Nanobody mutations at the interface with a DUF1214 domain-containing protein

The starting design was a 115-residue nanobody set against a DUF1214 domain-containing protein from Pseudomonadota, with all three CDRs and part of its framework touching the target. All structures and outcomes here were computational predictions, not experimental measurements.

Target sequence: MGALGGEELRPHLASITSRASIHSPEGHRHPLRRGRHPHAGEYKLKVNDVPVGGFWSISVYNADGYFEPNDLNAYSLNNVTAKKDKDCSIEVQFGGCTENSVNCLPIVQGWNYMVRLYRPHKETLDGAWKFPAAMLAK

Starting nanobody sequence: QVQLVESGGGLVQAGGSLRLSCAASGFMFSVHNSYWYRQAPGKEREWVAAILAKSGYTEYADSVKGRFTISRDNAKNTVYLQMNSLKPEDTAVYYCYVESFYDYWGQGTQVTVSA

Computed backbone of the complex, before any changes:
């Protein structure tokens, strides 16, 4: 683990944490106090054409960096098993999950997520391409 | 507190088989994705195989597909790599990796395949 609130970009594995993107980047979404609203609402990201030779995963962690037990037993997802839309994009929802939710990862106060890209291509390593940030949807 | 202990490496002739084990402790092993990587002298560490916790889905690097099998035993907190039809090109240190916020790596086990 090389970076906090950022990226560790290596040829075999790129790790990108959401810490900066979970804080309200602007006031037009929620009035946000650090640590008070991360689990309120629903967040989404949508991604396609992720430049990897392998695959990618997204995991949700609590504030301490651990999985938080939940009734859905849902902690991570990946591009191999996630449900794809007709255009092959994958939409991921954070929070507001029920047993009928698709590609949904439960969240808790202080949550963050980490994207891992296995065998990332050059454009990930040089920053020309970036994994989309989760944005408040409700 | 988290530990990953690899075993099962050694010297084997081409065409032979080895089974690697990685015993895990100190975390909720059953819900974490597990991987095998390897590193040959002078090369970058490369992914070999993955087993995903939720589905049990497995995936392999093209160079080992059909010859290597990853599996896990949640009761023993252990992930395995069965390596068959070994080639000299498979010579490397093999590392167990568990996907978590802190990224846990084992110490590695040497596999040497002689011609």

Residues are numbered sequentially along each chain, without an antibody numbering scheme. In CDR1, binder M28, V31 and H32 gathered around target F67, while binder Y35 lay against target F55 and Y118. CDR2 covered target F55, N78 and V80. CDR3 met target R116 through hydrogen bonds and a salt bridge, and its F101 rested among target R19, Y61, G65 and M114. Framework residues Y37 and W47 touched target H12 and R119, respectively.

All mutations were in the binder. Each mutant was built from and compared with the baseline, the best design up to that point.

1. The first mutant combined V31→I, H32→R and N33→R in CDR1. V31 had touched target F67 and Y75, H32 had leaned on F67, and N33 had only grazed target S76. The modelled interaction got much weaker, and the starting design remained the baseline. The mutant could not be placed reliably on the target, so its contacts were unknown. Two long, charged arginines may have suited this uncharged, partly aromatic patch poorly, but the three mutations were not separated here.

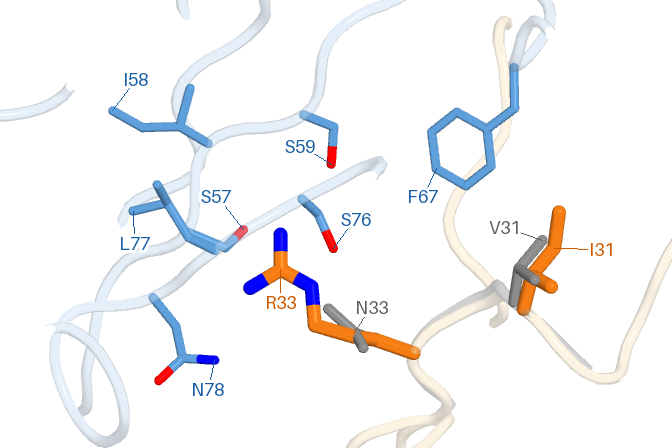
N33→R and V31→I laid onto the baseline pose near target F67, S76 and N78, with old side chains in gray, new ones in orange and target residues in blue. Dashes in these pictures mark polar contacts in a single prediction; the discussion ignores those that don't recur across predictions.

2. V31→I was made alone, adding one carbon to the CDR1 side chain that met target F67 and Y75. This was predicted to be very harmful and was not kept. Again there was no trustworthy model of the complex, and the contacts did not explain so large an effect from so small a change. The first mutant's loss therefore need not have come from its arginines.

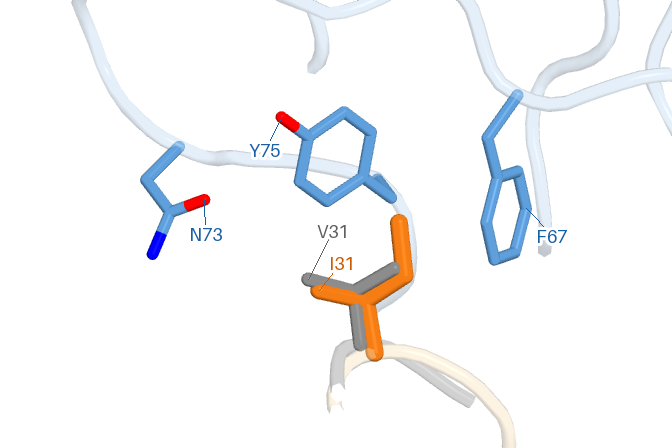
V31→I beside target F67, N73 and Y75.

3. Y97→R replaced a CDR3 tyrosine that lay against target L13 and hydrogen-bonded to target R116. The prediction was essentially unchanged, and the baseline stood. The arginine lost both contacts and brought its positive charge close to that of R116. Elsewhere, binder W47 reached target H12, and binder Y57 and E59 met target F55 as binder Y35 left it. These new contacts may have offset an unfavorable pairing of charges.

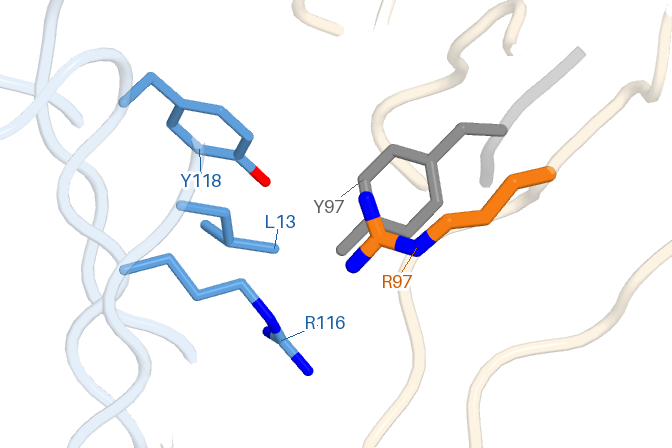
Y97→R with target L13, R116 and Y118.

4. This mutant carried V31→Y and Y35→L in CDR1 and L52→P in CDR2. V31 had contacted target F67 and Y75, Y35 had touched target F55 and Y118 and hydrogen-bonded to the latter, and L52 had met target F55 and N78. The result was a predicted gain, and all three mutations entered the baseline. The nanobody settled differently, with Y31 reaching target N73 as well as F67 and Y75, L35 keeping only Y118, and P52 keeping only F55. Binder N33 gained hydrogen bonds to target S57 and Y118, although CDR3 lost its hydrogen bonds to target S57 and Y61 and the salt bridge from binder D103 to target R116. Wider coverage by Y31 and the new bonds from N33 could both have contributed.

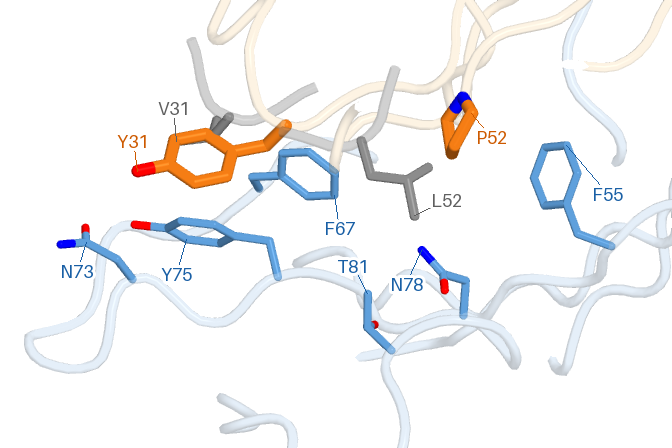
V31→Y and L52→P with target F55, F67, N73, Y75 and N78.

5. Y31→I exchanged the ring that spanned target F67, N73 and Y75 for a branched aliphatic side chain. The mutant was predicted to bind worse, so tyrosine stayed. I31 still touched F67 and Y75 but fell short of N73, and binder M28 lost contact with target Y75. In this pose, the tyrosine's greater reach probably helped hold CDR1 against the patch.

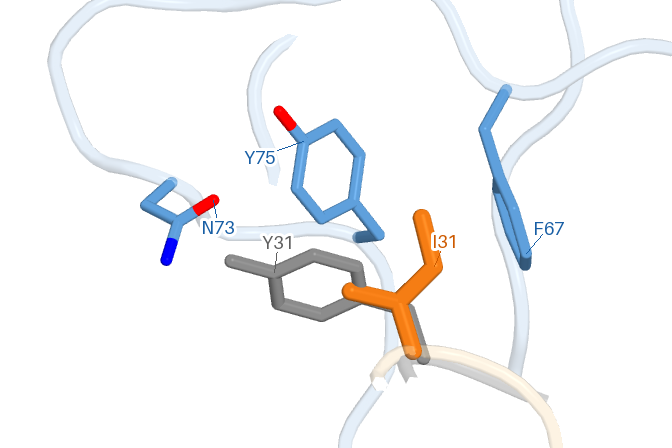
Y31→I next to target F67, N73 and Y75.

6. E99→K, F101→Y and Y104→D were made together in CDR3. E99 had formed a salt bridge with target R116 and a hydrogen bond with target Y118, F101 had sat against target R19, Y61 and G65, and Y104 had just brushed target Y66. A large predicted loss followed, and none was retained. No dependable binding arrangement emerged. The charge reversal at position 99 was a plausible cause, since lysine would repel the arginine that glutamate had paired with, but it was never tested alone.

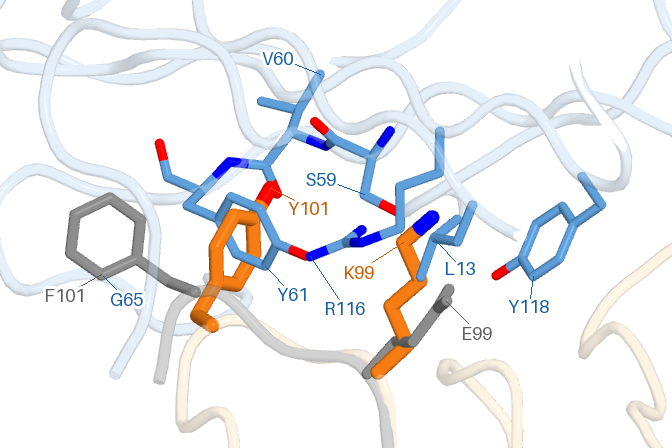
F101→Y and E99→K superposed on the baseline pose near target Y61, G65, R116 and Y118.

7. Y31→F, P52→Y and D103→W put a new aromatic residue in each CDR. Y31 had covered target F67, N73 and Y75, P52 had touched target F55, and D103 had no lasting partner. The mutant was far inferior by the score and was dropped. F31 kept the same neighbors, Y52 extended to target N78 and V80, and W103 found target E8 and L13. The nanobody also moved, and binder N33 lost its hydrogen bonds to target S57 and Y118. Leaving those polar groups unpaired may have been costly, but the contacts did not clearly account for the size of the loss.

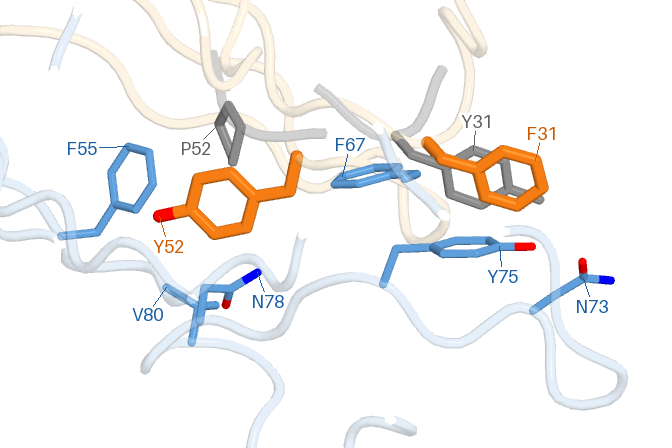
Y31→F and P52→Y with target F55, F67, Y75, N78 and V80.

8. The next mutant had L35→I in CDR1, A50→T in CDR2 and D103→H in CDR3. L35 and A50 had both rested against target Y118, while D103 had been largely free of the target. The set was predicted to be harmless but no real help, leaving the baseline in place. I35 made only glancing contact with target L13 and Y118, and H103 likewise with target E8. T50 touched both target F55 and Y118, and binder N33 also reached F55. Closer contact at position 50 may have balanced looser contact at 35.

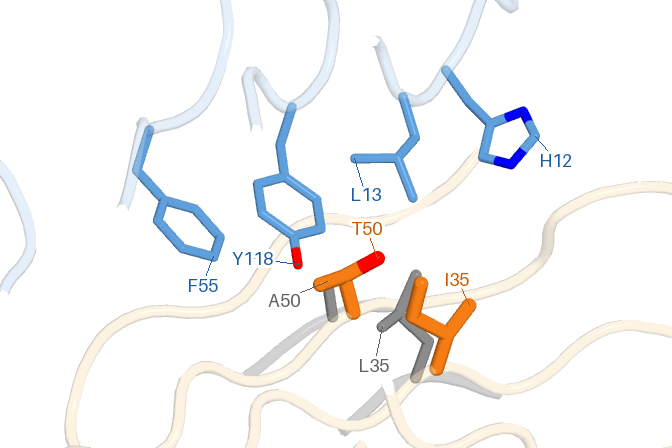
A50→T and L35→I among target H12, L13, F55 and Y118.

9. E99→D, F101→M and Y102→M altered CDR3. E99 had engaged target R116 and Y118, and F101 had met target R19, Y61 and G65. Y102 had lain along target G65 and Y66 and hydrogen-bonded to the backbone of target D64. The modelled interaction got neither stronger nor weaker, and the mutations were not adopted. D99 preserved the salt bridge to R116 and the hydrogen bond to Y118. M101 kept the phenylalanine's neighbors and added target M114, while M102 kept G65 and Y66 without the hydrogen bond. Retaining an acid and two sizeable nonpolar side chains was apparently enough.

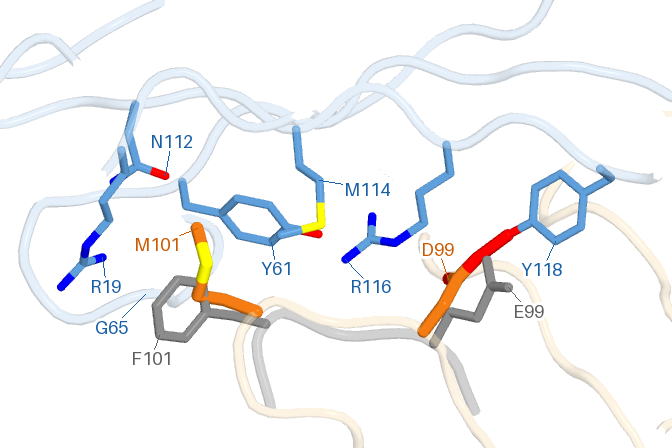
F101→M and E99→D with target R19, Y61, M114, R116 and Y118.

10. Y31→F was paired with E59→D in CDR2 and D103→F in CDR3. Y31 had touched target F67, N73 and Y75, E59 had lain against target G54 and R119, and D103 had lacked a consistent contact. Predicted binding stayed about level, and the baseline was unchanged. In a somewhat different pose, F31 kept the tyrosine's partners and F103 met target E8 and H23. D59 formed a salt bridge with target R119, but binder Y60 and D62 lost their bonds to that arginine, suggesting an even trade. The hydroxyl at position 31 seemed dispensable in this combination.

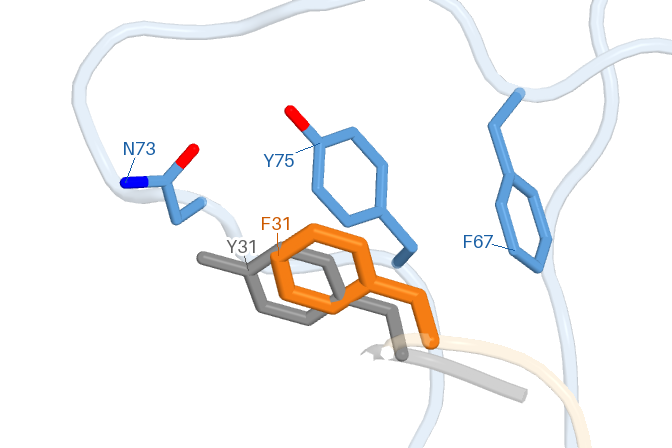
Y31→F against target F67, N73 and Y75.

11. This mutant joined Y31→W, P52→K and Y102→E. Y31 had spanned target F67, N73 and Y75, P52 had met target F55, and Y102 had contacted target G65, Y66 and the backbone of D64. It was predicted to bind far worse and was set aside. Its position on the target was too uncertain to yield contacts. A lysine facing F55 and a glutamate near the acidic D64 were both chemically suspect, though no single mutation could be blamed.

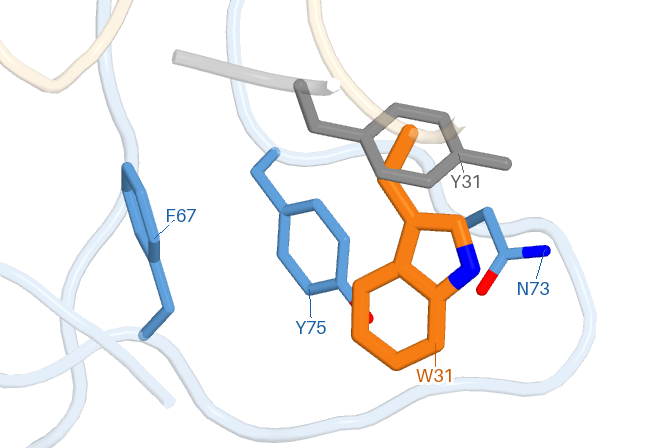
Y31→W with target F67, N73 and Y75.

12. Y31→I and N33→Y in CDR1 were combined with E59→V in CDR2. Y31 had reached target F67, N73 and Y75, N33 had hydrogen-bonded to target S57 and Y118, and E59 had touched target G54 and R119. The modelled interaction got stronger, and this mutant became the baseline. With the nanobody repositioned, Y33 lay across target S57, S76 and N78 and hydrogen-bonded to N78. V59 made nonpolar contact with target F55 and V80, and I31 retained target F67 and Y75. Binder L35 gained target F55 as P52 lost it, and framework Y37 bonded to the backbone of target H12. Since Y31→I alone had been a predicted loss, the benefit probably came from Y33, V59 or the pose they allowed.

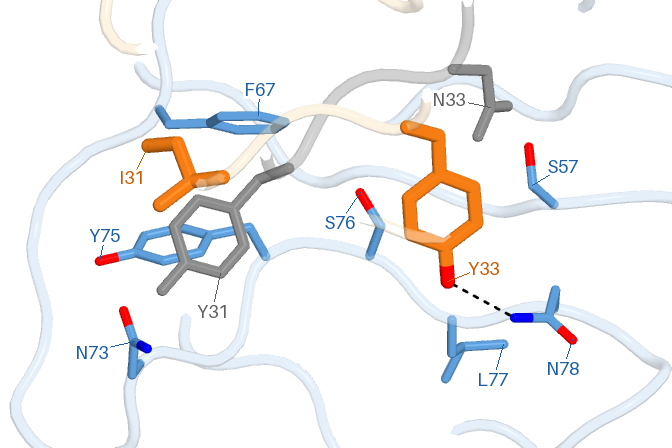
N33→Y and Y31→I with target S57, F67, Y75, S76 and N78.

13. Y33→N and L35→Y restored two starting residues in CDR1, alongside K54→N in CDR2. Y33 had engaged target S57, S76 and N78, L35 had touched target F55 and Y118, and K54 had skimmed target N73. The mutant was greatly inferior by the score, and the baseline held. No credible placement was found for it. Losing the ring and hydrogen bond of Y33 may have mattered. However, binder N33 and Y35 had coexisted in the starting design, so any harm from them presumably depended on the other mutations.

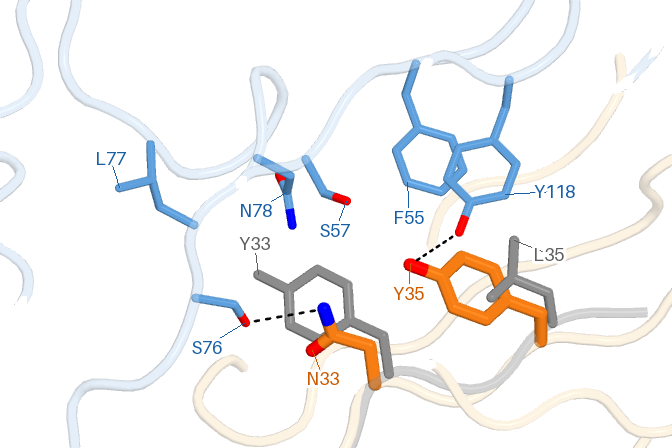
Y33→N and L35→Y near target F55, S57, S76, N78 and Y118.

14. P52→F changed a CDR2 proline that by then had only marginal contact with target N78. It was predicted to be helpful and was carried into the baseline. F52 lay against target F55, N78, V80 and T81. Binder Y33 added a hydrogen bond to the backbone of target S76 and contact with target L77, and binder Y57 met target V80. The ring probably filled space that proline had left open and steadied its neighbors. The similar Y52 had been part of a large predicted loss in mutant 7, so the benefit may have depended on the surrounding residues or the absence of a hydroxyl.

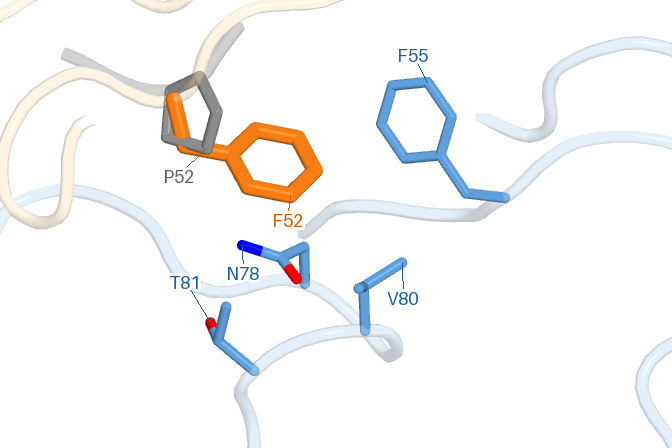
P52→F among target F55, N78, V80 and T81.

15. I31→W enlarged the CDR1 residue that touched target F67 and Y75. It brought no clear predicted gain or loss, and isoleucine stayed. W31 kept both contacts and added target P69. Extra surface here seemed to matter little in this pose, perhaps because Y33 and F52 already anchored that side of the interface.

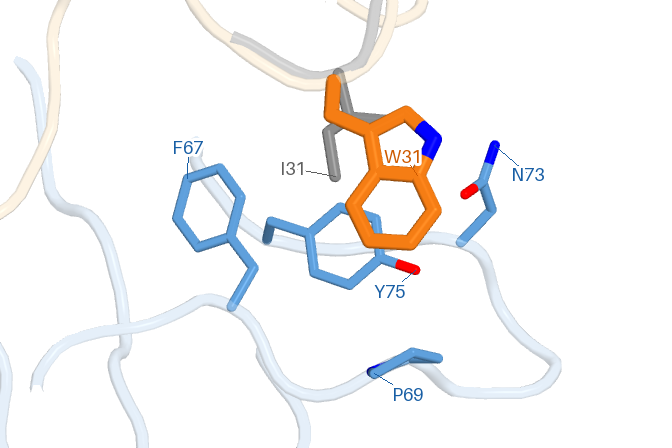
I31→W beside target F67, P69, N73 and Y75.

Mutant 14 was the best design overall, differing from the start by V31→I, N33→Y, Y35→L, L52→F and E59→V. It was predicted to bind far better than the starting design, and its interface was modelled with confidence.

Final nanobody sequence: QVQLVESGGGLVQAGGSLRLSCAASGFMFSIHYSLWYRQAPGKEREWVAAIFAKSGYTVYADSVKGRFTISRDNAKNTVYLQMNSLKPEDTAVYYCYVESFYDYWGQGTQVTVSA

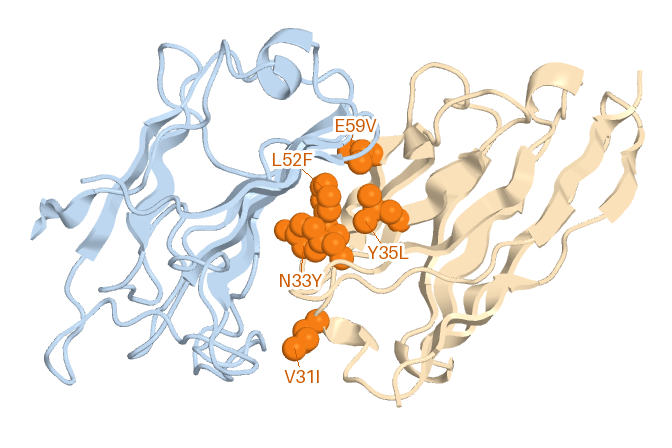
The final complex, with the target in pale blue, the binder in pale orange and side chains that differ from the start as orange spheres.

The predictions favored broad nonpolar coverage of target F55 and V80. Phenylalanine at binder position 52 had the clearest support, having been tested alone. Leucine at 35 and valine at 59 helped cover the same patch, while tyrosine at 33 supplied a ring and hydrogen bonds along target S76 to N78, though these three arrived only in combinations. Binder position 31 suited a hydrophobic or aromatic residue against target F67 and Y75, with the preferred size depending on the rest of the design.

In CDR3, the models favored an acid at binder position 99 for target R116 and Y118, and bulky, largely nonpolar residues at 101 and 102 for the surface around target Y61, G65 and Y66. In the final design, binder Y97 and D103 also engaged target R116, and the framework enclosed target H12. The predictions argued against reversing the charge at binder position 99 or adding charges at 32, 33, 52 or 102, although each was seen only alongside other mutations. They also gave no support to adding bulk for its own sake, since several mutants made new contacts without a predicted gain.